Interviewer: What is the starting design, and how does it sit? The target is Immunity protein 7 of a polymorphic toxin system, from Eubacteriales.

Target sequence: MVELHGWLSVSATYKDEDSLADFDPDKVLQTVKEIISASGYKIRLKYQNGSAFIDTLICSNHHTKEVDDIIGLYRRISEVATGSYGMIFIRDDEDAEHSNEFQVYVFKKGKCTMKTDTEFSPCIPKIEDAVC

Starting nanobody sequence: EVQLVESGGGLVQPGGSLRLSCAASGSAFSVLDMAWYRQAPGKGRELVAGIRKDGSAEYADSVKGRFTISRDNAKNTLYLQMNSLRPEDTAVYYCAFSLGRLGSESGLHYWGQGTLVTVSS

Backbone model:
């Protein structure tokens, strides 16, 4: 079983000061919309209080191509709209190394880093953790 | 919606050459990785060549040294130069966007329609 929770606050920003005069936040957001369209997935860019967001929930029996594509989508959006921040929180119980834990993709400042979750993992408590 | 349109396929003799083109709409082309796939009759779709947004390319072993992938971001166009064509290169050729890993593809709705290449005496 795969359980994936993703969210991203989408915000355009310029990449460096040398391109500041050419920076167009509306063009960046249009490119984000085109990346979403090119993915072929039904991901809505939602507006709340003048801010743009996406979110994703996947609950499937197996690790599908969609899981990899959604992670790639969040990464590409974050690279283009470098003011964006958010995360993908994923557990895959068929993963060879991380079957009993969530992995966290953290997106910010155009970068993606991975870490193991310490708040909800291990997902199935280990017997040796019990103390009598 | 983003569209991909392949062209340049046709009938060619063994040892011949063809150049495939893929025209893309919109501004997403320059920020996405791109790939060519092919599907021979009765077979699954296979990766032929991929090119990252930075221009770095990779090739399937069966086409390495004979095919060259390239992109022109100013024209939103992906190319595949196919030289020294063989009968086993006969297939429908498709272009696609990639979301980060070459060889990874999503559903058919962001694939092109394909262009048929026939290599025959």
């Amino acid at each position: 079983m795969v359980e994936l929770h993703g969210w991203l606050s989408v915000s355009a920003t310029y990449k460096d000061e040398d391109s500041l005069a050419d920076f167009d936040p509306d063009k960046v957001l249009q490119t984000v919309k085109e990346i979403i369209s090119a993915s072929g997935y039904k991901i809505r860019l939602k507006y709340q209080n003048g801010s743009a967001f996406i979110d994703t929930l996947i609950c499937s029996n197996h690790h599908t191509k969609e899981v990899d594509d959604i992670i790639g989508l969040y990464r590409r959006i974050s690279e283009v709209a470098t003011g964006s921040y958010g995360m993908i929180f994923i557990r895959d119980d068929e993963d060879a190394e991380h079957s009993n834990e969530f992995q966290v993709y953290v997106f910010k400042k155009g970068k993606c880093t991975m870490k193991t979750d310490t708040e909800f993992s291990p997902c199935i408590p280990k017997i040796e953790d019990a103390v009598c | 919606e983003v569209q991909l349109v392949e062209s340049g396929g046709g009938l060619v003799q063994p040892g011949g050459s063809l150049r495939l083109s893929c025209a893309a709409s919109g501004s997403a082309f320059s920020v996405l990785d791109m790939a060519w796939y092919r599907q021979a009759p009765g077979k699954g779709r296979e990766l032929v060549a991929g090119i990252r947004k930075d221009g770095s390319a990779e090739y399937a072993d069966s086409v390495k040294g004979r095919f060259t992938i390239s992109r022109d971001n100013a024209k939103n166009t992906l190319y595949l130069q196919m030289n020294s064509l063989r009968p086993e290169d006969t297939a429908v050729y498709y272009c696609a966007f990639s979301l980060g890993r070459l060889g990874s593809e999503s559903g058919l709705h962001y694939w092109g329609q394909g262009t048929l290449v026939t290599v025959s005496s």

Designer: It lies against a largely helical surface. Its CDR1 loop meets target T31, E34, I35 and V80, its D33 forms a salt bridge with target R76, and CDR3 reaches target A38 to G40, K65 and D69. Numbering runs sequentially along each chain, without an antibody scheme. All structures and binding effects here are computed, not measured.

Interviewer: The binder's G100 and R101, in CDR3, make no steady contact. Suppose we introduce G to L at position 100 and R to P at position 101. What happens?

Designer: Predicted binding improves, and this becomes the working design. The pose shifts, with L100 resting on target G72 and P101 grazing R76. Leucine may cover the surface glycine leaves open, and proline may stiffen the loop, but neither can be credited alone.

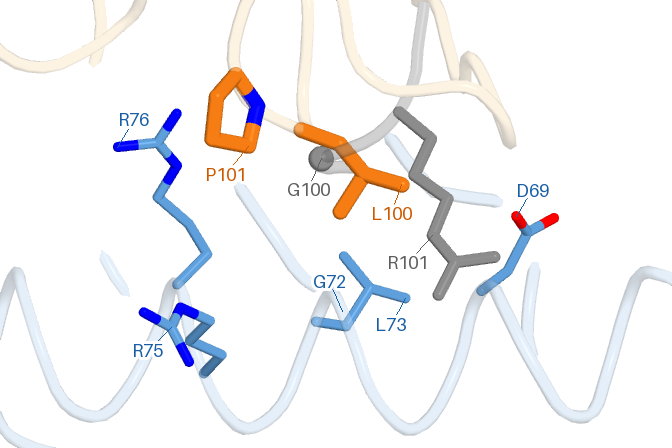
G to L at position 100 and R to P at position 101 near target G72 and R76, with old side chains gray, new ones orange and target residues blue. Only one of the repeated predictions is pictured each time, with dashes for its possible hydrogen bonds; only those that persist from model to model count as bonds in the text.

Interviewer: In CDR1, the backbone of A28 hydrogen-bonds to target E34. What would you expect from A to Y at position 28?

Designer: Much weaker predicted binding, so alanine stays. The mutant has no reliable pose, perhaps because a ring cannot fit so near the helix.

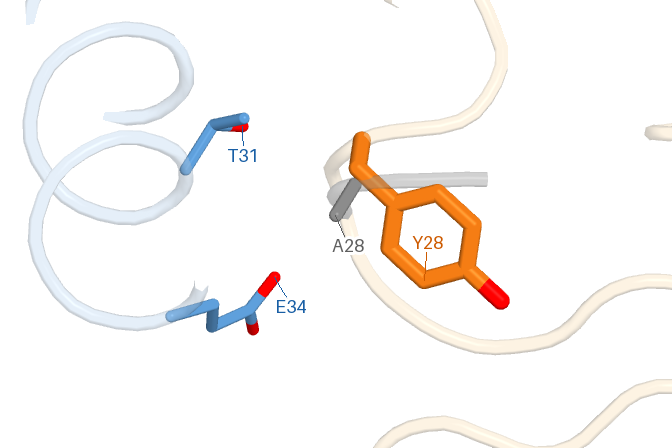
A to Y at position 28, with target T31 and E34.

Interviewer: In CDR3, L100 touches target G72 and Y110 touches A38. Does a mutant with L to V at position 100 and Y to Q at position 110 bind more tightly?

Designer: No, less tightly by prediction, and both are dropped. V100 contacts target G72, L73 and R76, but Q110 hardly reaches A38, and binder S27 loses hydrogen bonds to T31. Either mutation could be responsible.

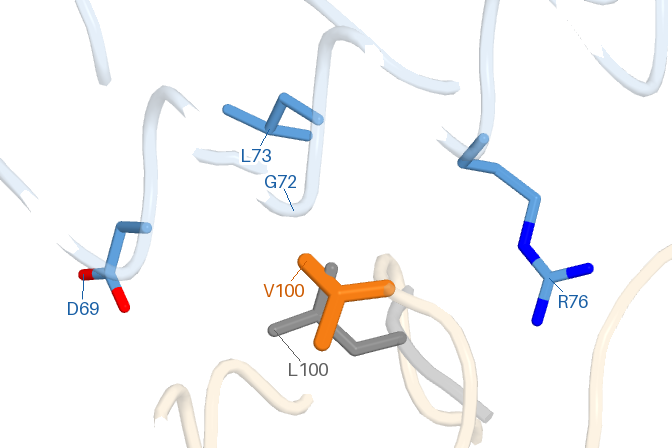
L to V at position 100, with target D69, G72, L73 and R76.

Interviewer: Binder P101 grazes target R76. True or false: P to Y at position 101 would favor binding.

Designer: False; it is predicted to disfavor it, so proline remains. Tyrosine finds no lasting contact, and binder G107 loses its backbone hydrogen bond to target K65, suggesting that proline helps shape the loop.

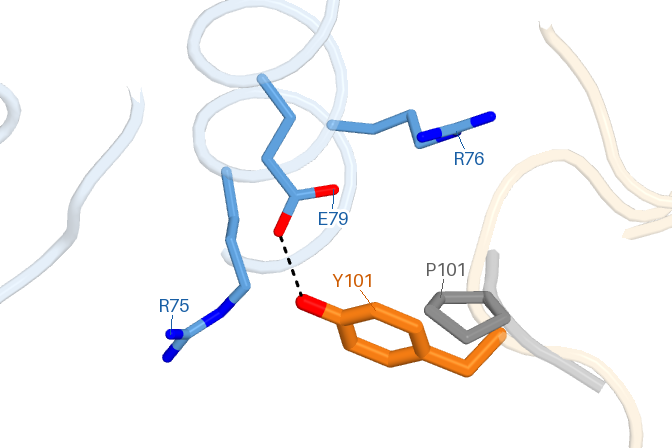
P to Y at position 101, with target R75, R76 and E79.

Interviewer: L108, in CDR3, nestles against target Y41, D69 and L73. Is L to Q at position 108 harmful or helpful?

Designer: Very harmful in the prediction, and it is discarded. No convincing pose emerges. A polar amide probably suits the greasy surfaces of Y41 and L73 poorly.

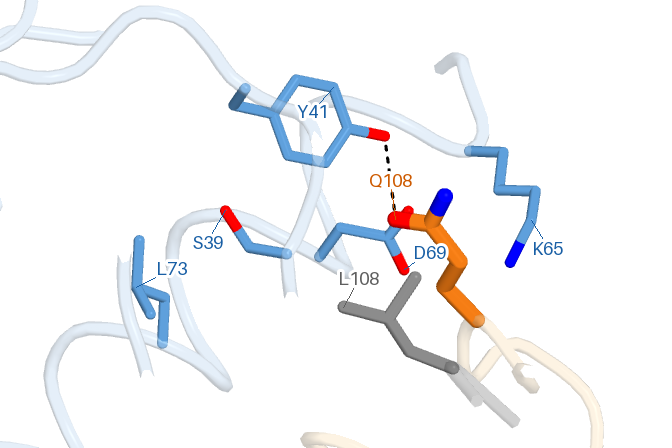
L to Q at position 108, with target S39, Y41, K65, D69 and L73.

Interviewer: S106, also in CDR3, brushes target K65, D68 and D69. Is the mutant with S to N at position 106 a worse binder?

Designer: No, it is predicted to be about equivalent, and serine stays. Asparagine brushes the same residues, apparently adding nothing.

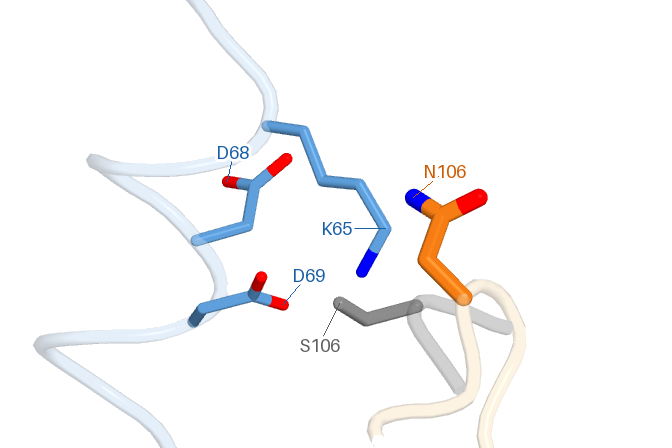
S to N at position 106, with target K65, D68 and D69.

Interviewer: Suppose binder L108, against target Y41, D69 and L73, changes another way: L to Y at position 108. What then?

Designer: Binding would likely weaken sharply, so leucine is kept. The pose is again uncertain. Taken with glutamine, this suggests the site needs both nonpolar character and leucine's size.

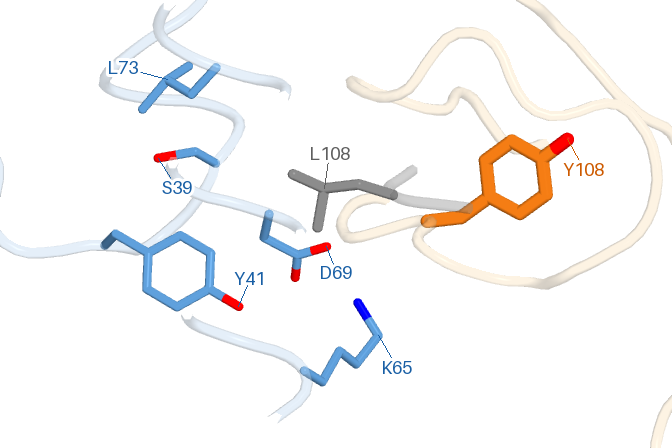
L to Y at position 108, with target Y41, D69 and L73.

Interviewer: Binder L100 rests on target G72. What do you expect of L to F at position 100?

Designer: A large predicted loss, and it is not kept. No dependable pose is found; the rigid ring may be too bulky against the helix.

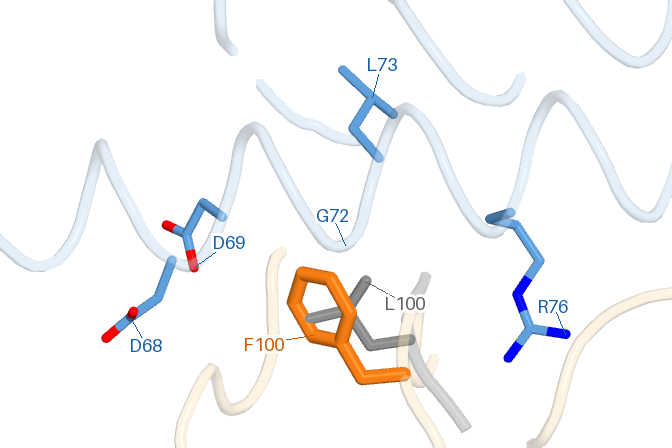
L to F at position 100, with target D69, G72, L73 and R76.

Interviewer: L32, in CDR1, lies against target I35 and R76. Does L to Q at position 32 give tighter binding?

Designer: No, far looser as modelled, so leucine stays. Glutamine keeps I35 but loses R76, and binder S27 loses its hold on target K27 and T31. Leucine's nonpolar bulk probably helps seat CDR1.

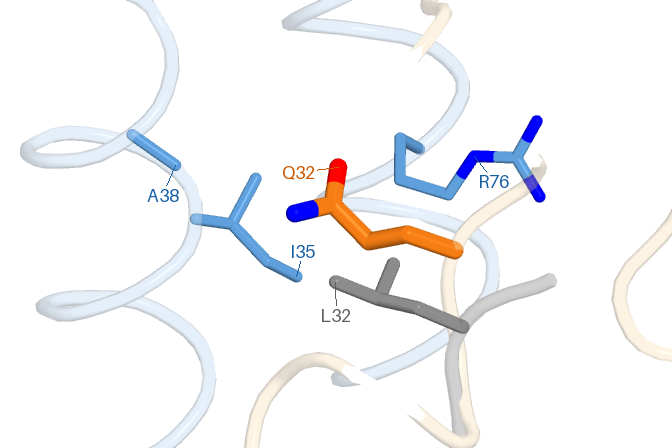
L to Q at position 32, with target I35, A38 and R76.

Interviewer: V31, in CDR1, only skims target T31, R76 and V80. True or false: V to Y at position 31 would favor binding.

Designer: True, by prediction, and it joins the working design. Tyrosine packs against target K27, V28, T31 and V80, probably filling space valine could not. Binder P101 also settles onto target G72 and R75, although S27 gives up some hydrogen bonds.

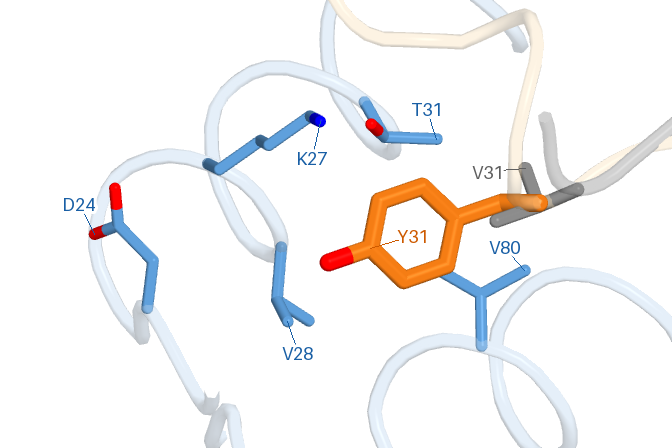
V to Y at position 31, with target K27, V28, T31 and V80.

Interviewer: Binder S27 touches target K27 and Q30 and bonds through its backbone to T31 and E34, while Y110 touches A38. Are S to H at position 27 and Y to L at position 110 together harmful or helpful?

Designer: Neither; they are computed as roughly neutral and are left out. Histidine keeps serine's contacts and adds a hydrogen bond to E34, and leucine still covers A38. Opposing effects could be cancelling.

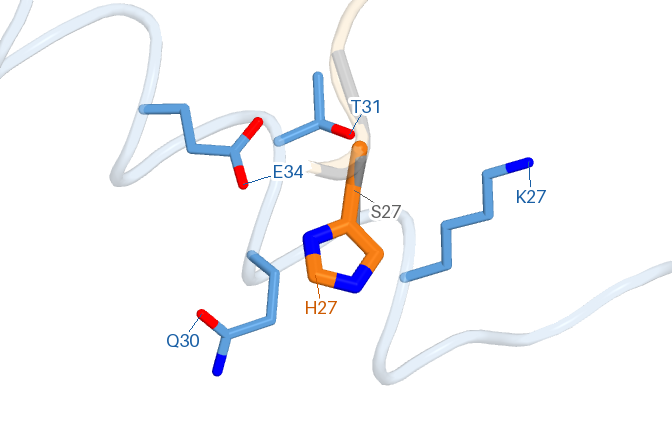
S to H at position 27, with target K27, Q30, T31 and E34.

Interviewer: The backbone of G107, in CDR3, hydrogen-bonds to target K65. Is the mutant with G to E at position 107 worse at binding?

Designer: No, it is predicted to be better, and becomes the working design. The backbone bond persists, and binder S106 gains a hydrogen bond to K65 and packing against D68. Glutamate shows no salt bridge, so the benefit may be indirect, through a steadier loop.

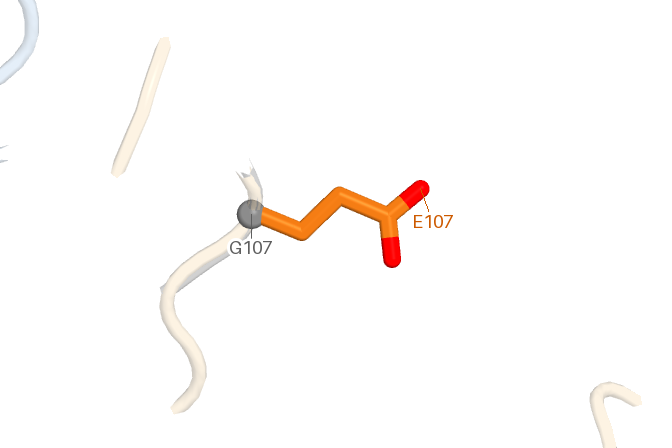
G to E at position 107, with no target residue close enough to be drawn.

Interviewer: Binder P101 now sits against target G72, R75 and R76. Suppose we make P to H at position 101. What follows?

Designer: Binding would probably weaken greatly, so proline stays. There is no trustworthy pose. As with tyrosine, an aromatic ring seems a poor substitute for proline's compact shape and backbone restraint.

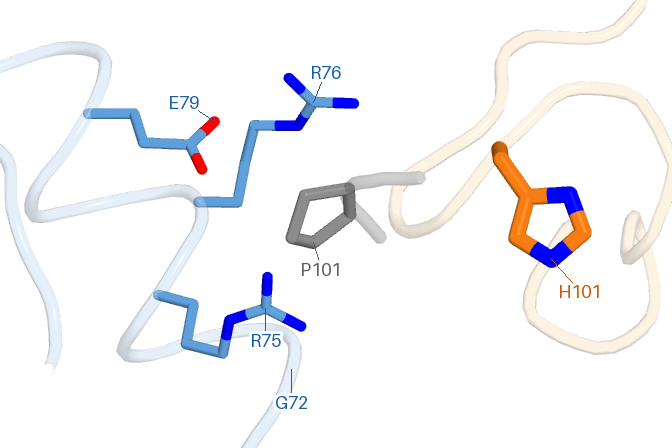
P to H at position 101, laid onto the earlier design's pose, with target G72, R75, R76 and E79.

Interviewer: Binder S27 still contacts target K27, Q30, T31 and E34. What should S to I at position 27 do?

Designer: Probably weaken binding, and it is set aside. Isoleucine only grazes K27 and T31, binder A28 loses its bond to target E34, and Y31 loses K27 and T31. A branched, nonpolar side chain may displace CDR1 where serine and histidine fit.

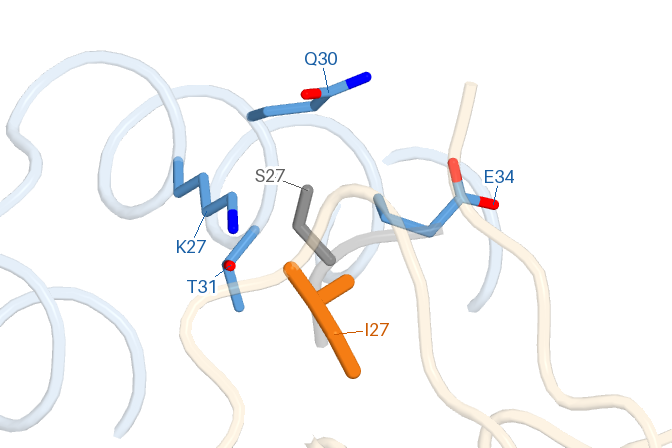
S to I at position 27, with target K27, Q30, T31 and E34.

Interviewer: Binder Y31 covers target K27, V28, T31 and V80. Does Y to F at position 31 bind more tightly?

Designer: No, about as tightly in the model, so tyrosine is retained. Phenylalanine covers the same residues, suggesting the ring matters more than the hydroxyl, though binder S106 loses its contacts with target K65 and D68.

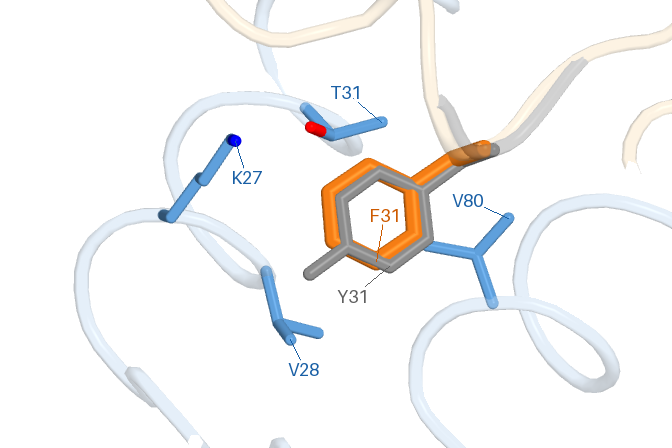
Y to F at position 31, with target K27, V28, T31 and V80.

Interviewer: Binder S106 hydrogen-bonds to target K65 and D69 and touches D68. True or false: S to T at position 106 would favor binding.

Designer: False; it is predicted to disfavor it strongly, and serine stays. Threonine keeps D68 but loses the hydrogen bonds, perhaps because branching misaligns its hydroxyl. Asparagine was tolerated in an earlier design, where this position made only light contact.

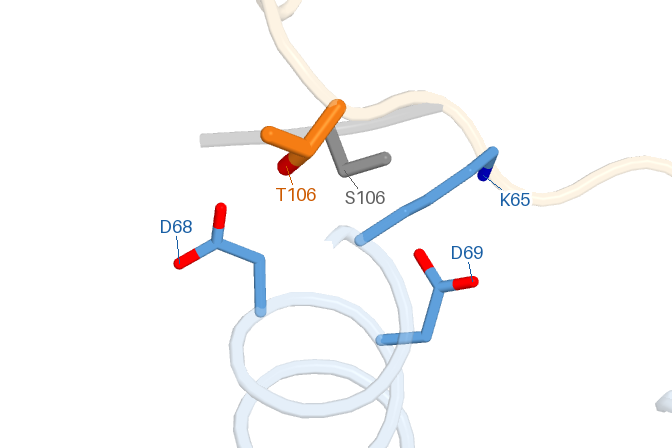
S to T at position 106, with target K65, D68 and D69.

Interviewer: Which design is best overall?

Designer: The one carrying Y31, L100, P101 and E107. It is predicted to bind far better than the start, with a confidently modelled interface.

Final sequence: EVQLVESGGGLVQPGGSLRLSCAASGSAFSYLDMAWYRQAPGKGRELVAGIRKDGSAEYADSVKGRFTISRDNAKNTLYLQMNSLRPEDTAVYYCAFSLLPLGSESELHYWGQGTLVTVSS

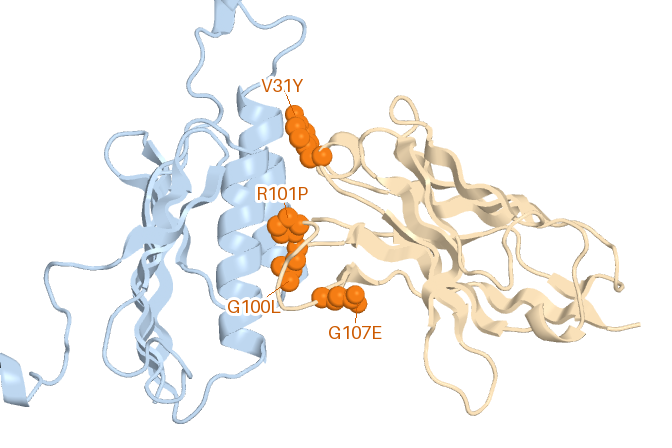
The final complex, target pale blue and binder pale orange, with side chains that differ from the start as orange spheres.

Interviewer: What does this target want from a binder?

Designer: In CDR1, the predictions favor an aromatic ring at 31 over target V28 and V80, leucine at 32 against I35 and R76, and serine at 27 with alanine at 28, keeping the backbone near T31 and E34. Binder D33 pairs with target R76, though no mutant tests it.

In CDR3, they favor leucine at 100 and proline at 101 around target G72, leucine at 108 against Y41 and L73, serine at 106 bonding to K65 and D69, and glutamate over glycine at 107. They argue against aromatic rings at 28, 100, 101 and 108, glutamine at 32 and 108, isoleucine at 27 and threonine at 106.